Edits to an antibody Fv against a multi-ubiquitin domain-containing protein

The target was a multi-ubiquitin domain-containing protein from Pseudomonadota, possibly a single domain of it: MTNAAQHATKIVLNLDEIEVHQEKLTYAQLVHLAYPQDPPADTSDFIYTITITYPDGESLSLARGDKPVPVKEGMVCHVRKTGRS

The starting Fv, numbered sequentially along each chain, was: VH: EVQLQESGPSLVKPSQTLSLTCSVTGDSVDESFWSWIRKFPGNKLEYMGYITYSGTAYYHPSLKSRISITRDTSKNQYYLQLNSVTTEDTATYYCARIALPYWGQGTSVTVSS VL: DIVLTQSPATLSVTPGDSVSLSCRASQSIDDILHWYQQKSHESPRLLIKYASERLSGIPSRFSGSGSGTDFTLSINSVETEDFGMYFCQQTYSALLTFGGGTKLEIK

All structures and effects on binding described here were computed, and none was measured.

1. The first variant carried VL p.Ala94Pro in CDR-L3, and predicted affinity fell sharply. VL Ala94 had only grazed target Thr53, Tyr54 and Gly57, yet with proline the Fv could not be placed reliably on the target. Proline restricts the backbone and removes its amide hydrogen, so it may have distorted the loop. The starting design remained the incumbent.

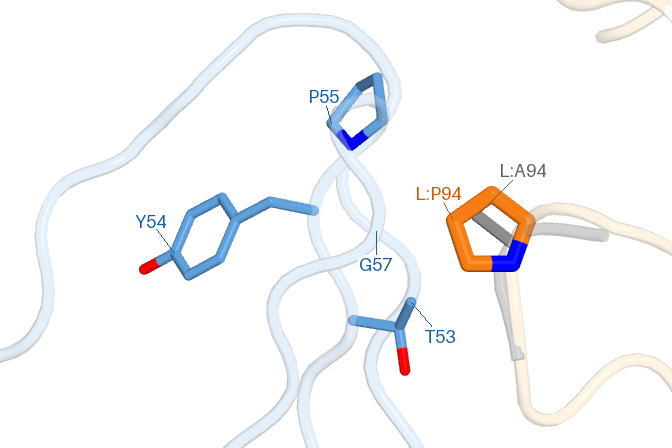
VL p.Ala94Pro laid onto the earlier design's pose near target Thr53, Tyr54, Pro55 and Gly57, with the old side chain gray, the new one orange and target residues blue. The close-ups each come from a single predicted structure, whose polar contacts are dashed; the discussion ignores those that don't recur across predictions.

2. VL p.Glu53Gln, in CDR-L2, was expected to hurt binding and was dropped. The glutamate had formed a salt bridge with target Arg80, whereas the glutamine made no lasting contact. New packing of VL Asp31 against that arginine did not compensate. Since glutamine has nearly the shape of glutamate, the negative charge was probably what mattered.

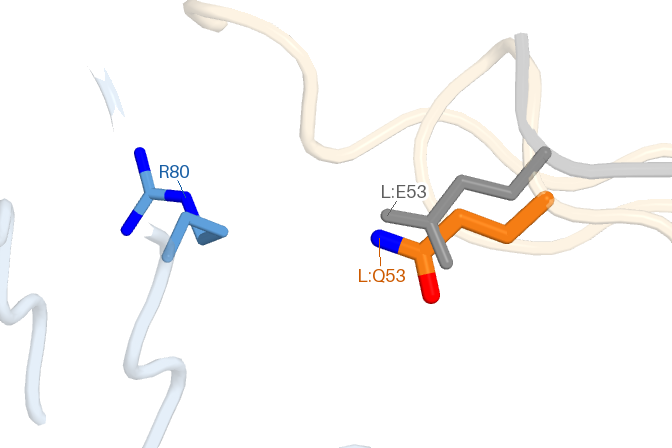
VL p.Glu53Gln beside target Arg80.

3. With VL p.Ile32Leu in CDR-L1, predicted affinity fell steeply, and the incumbent stood. The isoleucine had rested against target His78, while the leucine variant yielded no dependable model of the complex. The two residues are equally large and similarly hydrophobic but branch at different carbons, which suggested a site sensitive to shape.

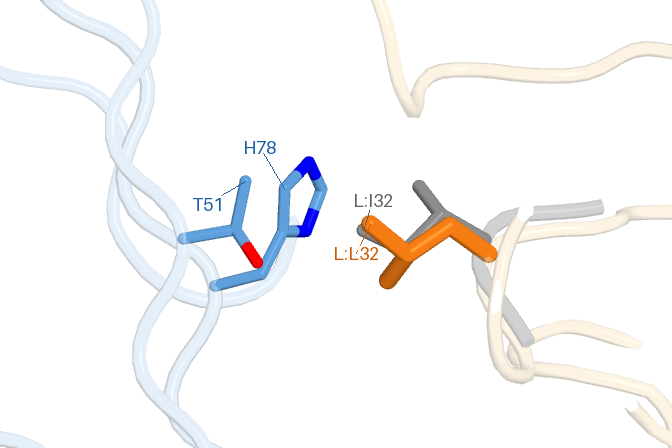
VL p.Ile32Leu near target Thr51 and His78.

4. This variant paired VH p.Thr52Asn in CDR-H2 with VL p.Tyr50Glu in CDR-L2. It was expected to hurt binding badly and was discarded. VH Thr52 had packed against target Glu73 and hydrogen-bonded to it. VL Tyr50 had lain across target Asn14, Leu15, His78 and Arg80, with a hydrogen bond to the histidine. No convincing binding arrangement emerged after the edits. Glutamate could hardly reproduce the ring's broad surface, but the loss could not be assigned to either edit alone.

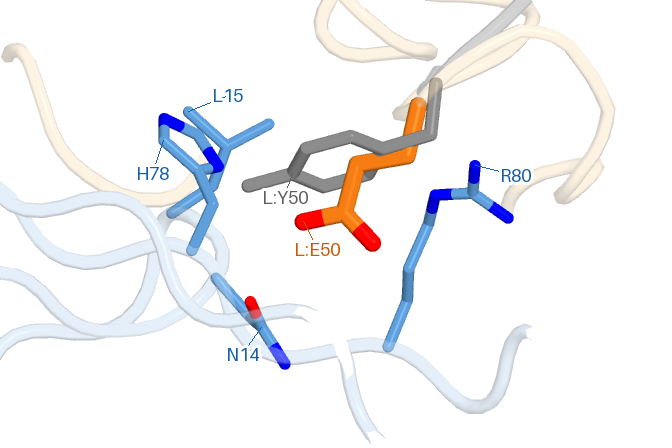
VL p.Tyr50Glu among target Asn14, Leu15, His78 and Arg80.

5. Predicted affinity was essentially unchanged by VL p.Tyr92Phe in CDR-L3, which was not retained. VL Tyr92 had made a hydrogen bond involving the backbone with target Thr53, whereas the phenylalanine merely brushed target Thr51 and Thr53. The tyrosine hydroxyl therefore seemed dispensable.

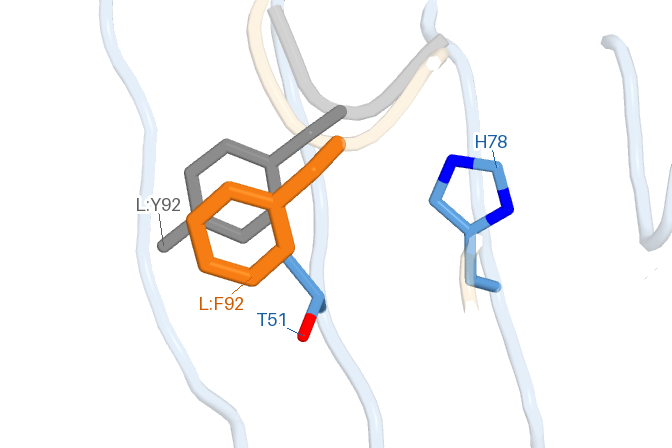
VL p.Tyr92Phe near target Thr51 and His78.

6. VL p.Leu95Tyr, also in CDR-L3, was expected to help binding, and this variant became the incumbent. The leucine had no persistent contact with the target. The tyrosine lightly touched target Asp56 and Gly57, and neighboring VL Ala94 now packed against Gly57. A longer, more polar residue may have settled the loop better, although such light contacts explained little.

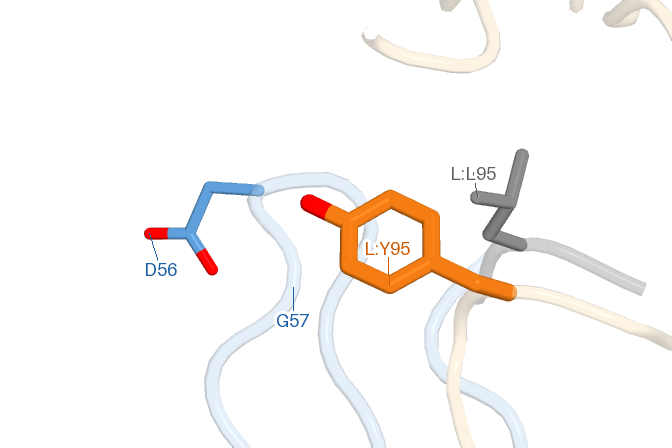
VL p.Leu95Tyr beside target Asp56 and Gly57.

7. Predicted affinity rose with VL p.Tyr92Lys, which was carried forward. In the incumbent, VL Tyr92 had packed against target Thr51, and the lysine did the same, presumably through its methylene groups. Together with the phenylalanine variant, this suggested that the position needed no aromatic ring. The contacts did not account for the gain, and no salt bridge appeared.

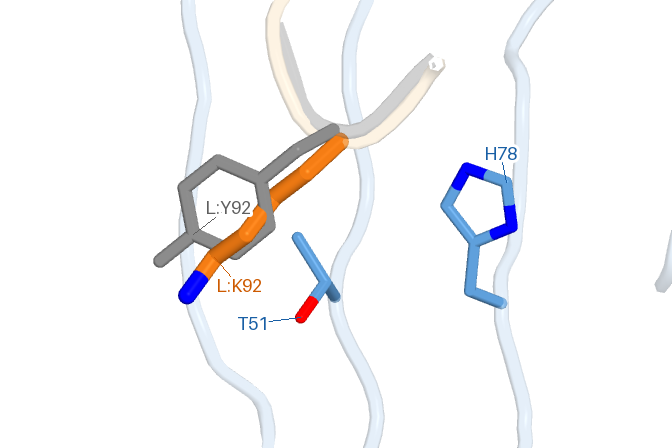
VL p.Tyr92Lys near target Thr51 and His78.

8. The next edit, VL p.Thr91Ile in CDR-L3, brought a large fall in predicted affinity and was rejected. The isoleucine preserved the threonine's backbone hydrogen bond with target His78 and added packing against that residue. Elsewhere, however, packing was lost between VH Ala99 and target Asp16, and between VL Asp31 and target Arg80. The bulkier, nonpolar side chain may have shifted the Fv enough to loosen those contacts.

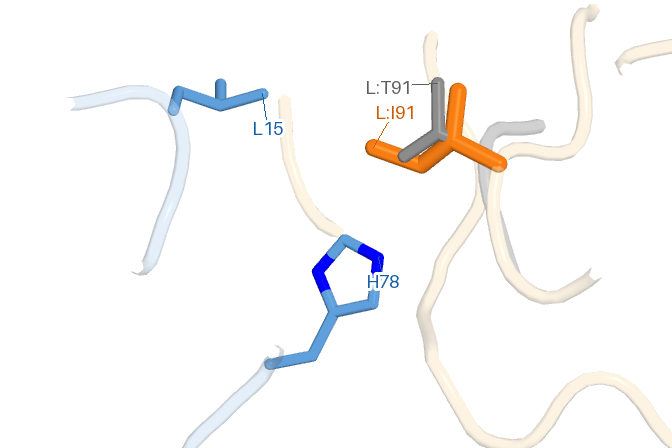
VL p.Thr91Ile near target Leu15 and His78.

9. VH p.Ile98Phe and VH p.Leu100Lys were introduced together in CDR-H3. Predicted affinity rose, and both passed into the new incumbent. VH Ile98 had made no sustained target contact, whereas the phenylalanine reached target Val12 and Val76, nonpolar partners well suited to its ring. The lysine kept the leucine's backbone-to-backbone hydrogen bond with target Leu15, and it also packed against target Asp16 and formed a salt bridge with it. Either edit, or both, could have supplied the gain.

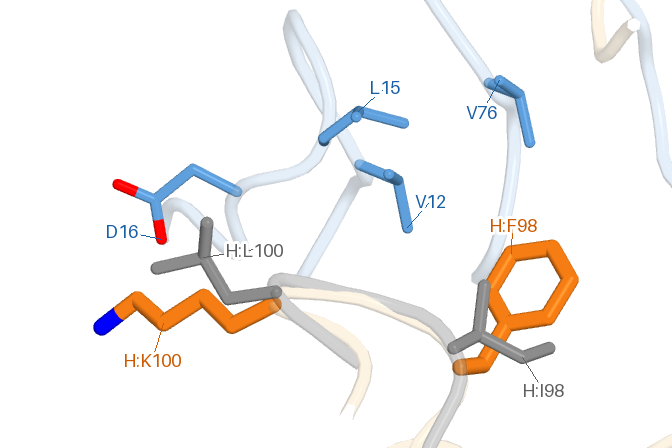
VH p.Ile98Phe and p.Leu100Lys with target Val12, Leu15, Asp16 and Val76.

10. VH p.Ser54Arg, in CDR-H2, left predicted affinity about level, so the incumbent was kept. The serine had hydrogen-bonded to target Glu73. The arginine packed against that glutamate, formed a salt bridge with it and hydrogen-bonded to the backbone of target Ala8. VH Phe33 also gained a backbone hydrogen bond with target Glu17. The cost of ordering and desolvating a long, charged side chain may have offset these additions.

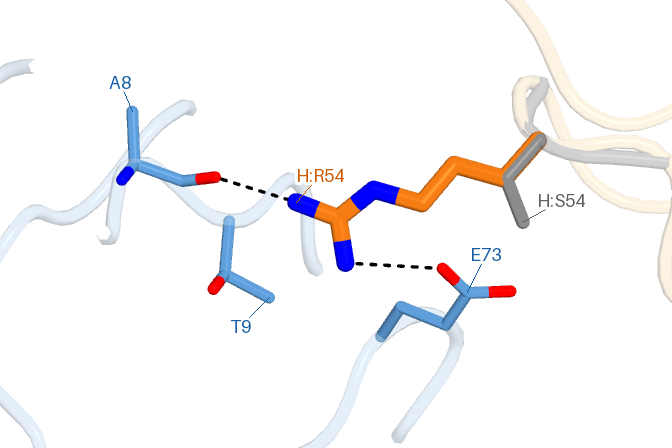
VH p.Ser54Arg near target Ala8, Thr9 and Glu73.

11. Further along CDR-H2, VH p.Thr56His was expected neither to help nor to hurt, and it was set aside. Threonine and histidine both made only glancing contact with target Glu73, consistent with a peripheral position that had room for a ring but little use for one.

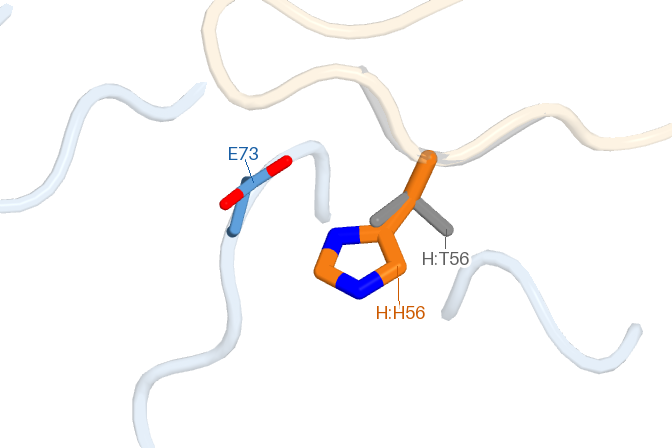
VH p.Thr56His beside target Glu73.

12. The variant with VH p.Tyr50Asp in CDR-H2 roughly matched the incumbent in predicted affinity and did not replace it. The tyrosine had skimmed target Pro55 and Gly74, and the aspartate made no steady contact. Tolerance of so drastic an edit implied that this ring contributed little to the modelled interface.

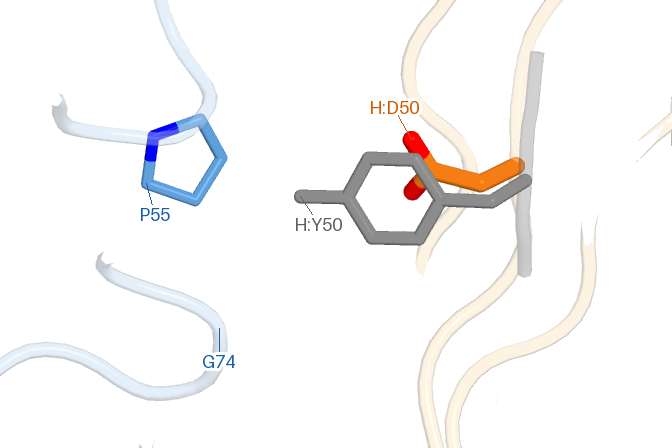
VH p.Tyr50Asp near target Pro55 and Gly74.

13. Predicted affinity held steady with VL p.Tyr95Arg, and the tyrosine stayed. Its light contacts with target Asp56 and Gly57 disappeared, and the arginine formed no lasting pair with that aspartate. The earlier gain over leucine was thus unlikely to have depended on those contacts. Length and polarity, which tyrosine and arginine share, remained a possible explanation.

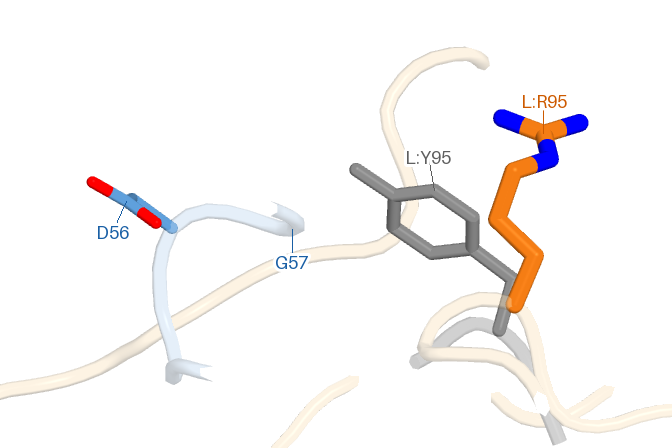
VL p.Tyr95Arg near target Asp56 and Gly57.

14. Combining VH p.Tyr53Val in CDR-H2 with the reversion VH p.Phe98Ile was expected to hurt binding, and neither edit was kept. VH Tyr53 had packed against target Lys10 and Glu73 and hydrogen-bonded to the Lys10 backbone. Valine retained only the packing on Lys10. The restored isoleucine lost the phenylalanine's hold on target Val12 and Val76. Target Glu73 gained packing from VH Phe33 and a backbone hydrogen bond with VH Ser54, but these evidently did not make up for the losses.

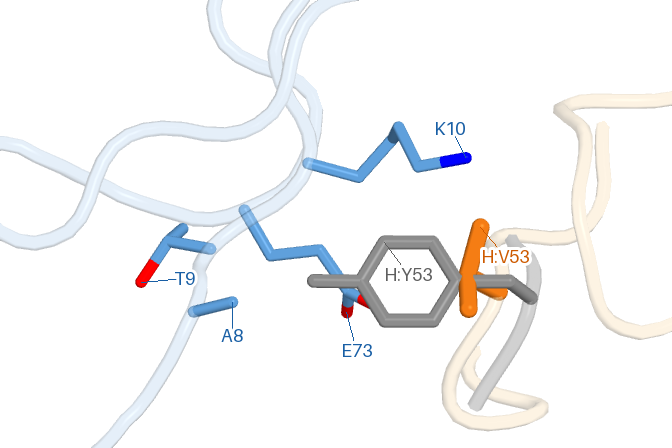
VH p.Tyr53Val near target Ala8, Thr9, Lys10 and Glu73.

15. When VH p.Tyr53Val was paired with VH p.Phe33Leu in CDR-H1, predicted affinity scarcely moved, and the incumbent remained. VH Phe33 had packed against target Lys10, Val12, Glu17 and Gly74. Leucine kept Lys10 and Glu17, adding a backbone hydrogen bond with the latter. The valine again packed against target Lys10 and, like VH Ser54, made a backbone hydrogen bond with target Glu73. VH Tyr50 gained a hydrogen bond to the backbone of target Gly74, while VH Ala99 and VH Lys100 no longer packed against target Asp16. Gains and losses apparently balanced. Since valine was tolerated here, the previous fall more likely reflected removal of VH Phe98, although no variant tested that edit alone.

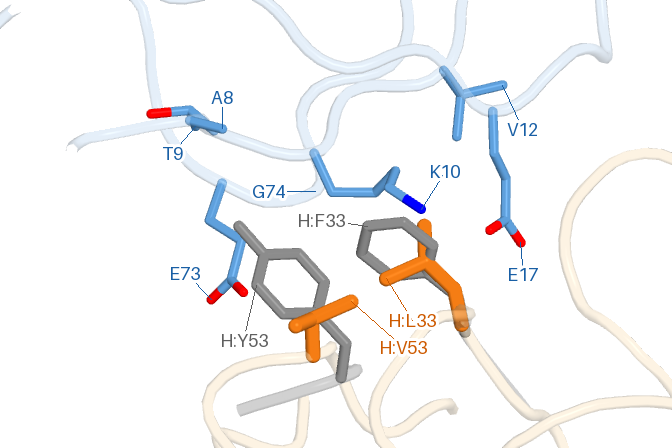
VH p.Phe33Leu and p.Tyr53Val with target Lys10, Val12, Glu17, Glu73 and Gly74.

The best design overall was variant 9, which carried VH p.Ile98Phe, VH p.Leu100Lys, VL p.Tyr92Lys and VL p.Leu95Tyr. Its interface was modelled with confidence, and its predicted affinity was far above that of the starting Fv.

Its sequence was: VH: EVQLQESGPSLVKPSQTLSLTCSVTGDSVDESFWSWIRKFPGNKLEYMGYITYSGTAYYHPSLKSRISITRDTSKNQYYLQLNSVTTEDTATYYCARFAKPYWGQGTSVTVSS VL: DIVLTQSPATLSVTPGDSVSLSCRASQSIDDILHWYQQKSHESPRLLIKYASERLSGIPSRFSGSGSGTDFTLSINSVETEDFGMYFCQQTKSAYLTFGGGTKLEIK

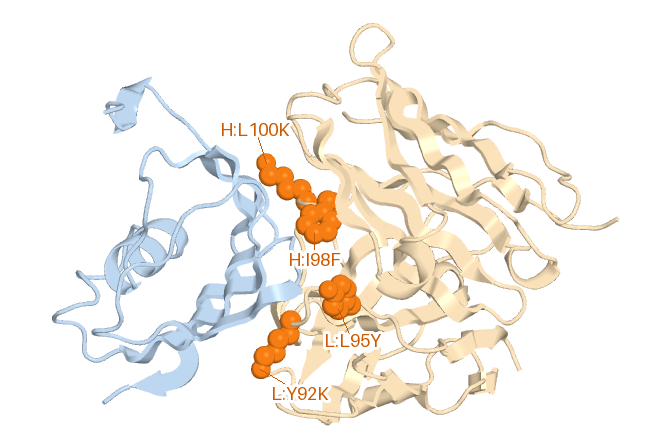
The whole final complex, with the target pale blue, the binder pale orange and side chains that differ from the start shown as orange spheres.

Around target Leu15, His78 and Arg80, the predictions favored a closely fitted VL surface: isoleucine at 32, an acidic residue at 53 for the arginine, and the small, polar threonine at 91. VL Tyr50 spanned this patch, although it was never edited alone. In CDR-H3 they favored, as a pair, an aromatic VH Phe98 against target Val12 and Val76 and a positive VH Lys100 against target Asp16. In CDR-L3 they preferred lysine at VL 92 and tyrosine or arginine at VL 95, for reasons the contacts left unclear.

VH Phe33, Thr52, Tyr53 and Ser54 covered the region around target Lys10, Glu17 and Glu73. This side seemed more forgiving, as edits at VH 50, 54 and 56, and at 33 and 53 together, had little predicted effect. The predictions argued against proline at VL 94, leucine at VL 32, the bulkier isoleucine at VL 91, loss of the charge at VL 53, and asparagine at VH 52 combined with glutamate at VL 50.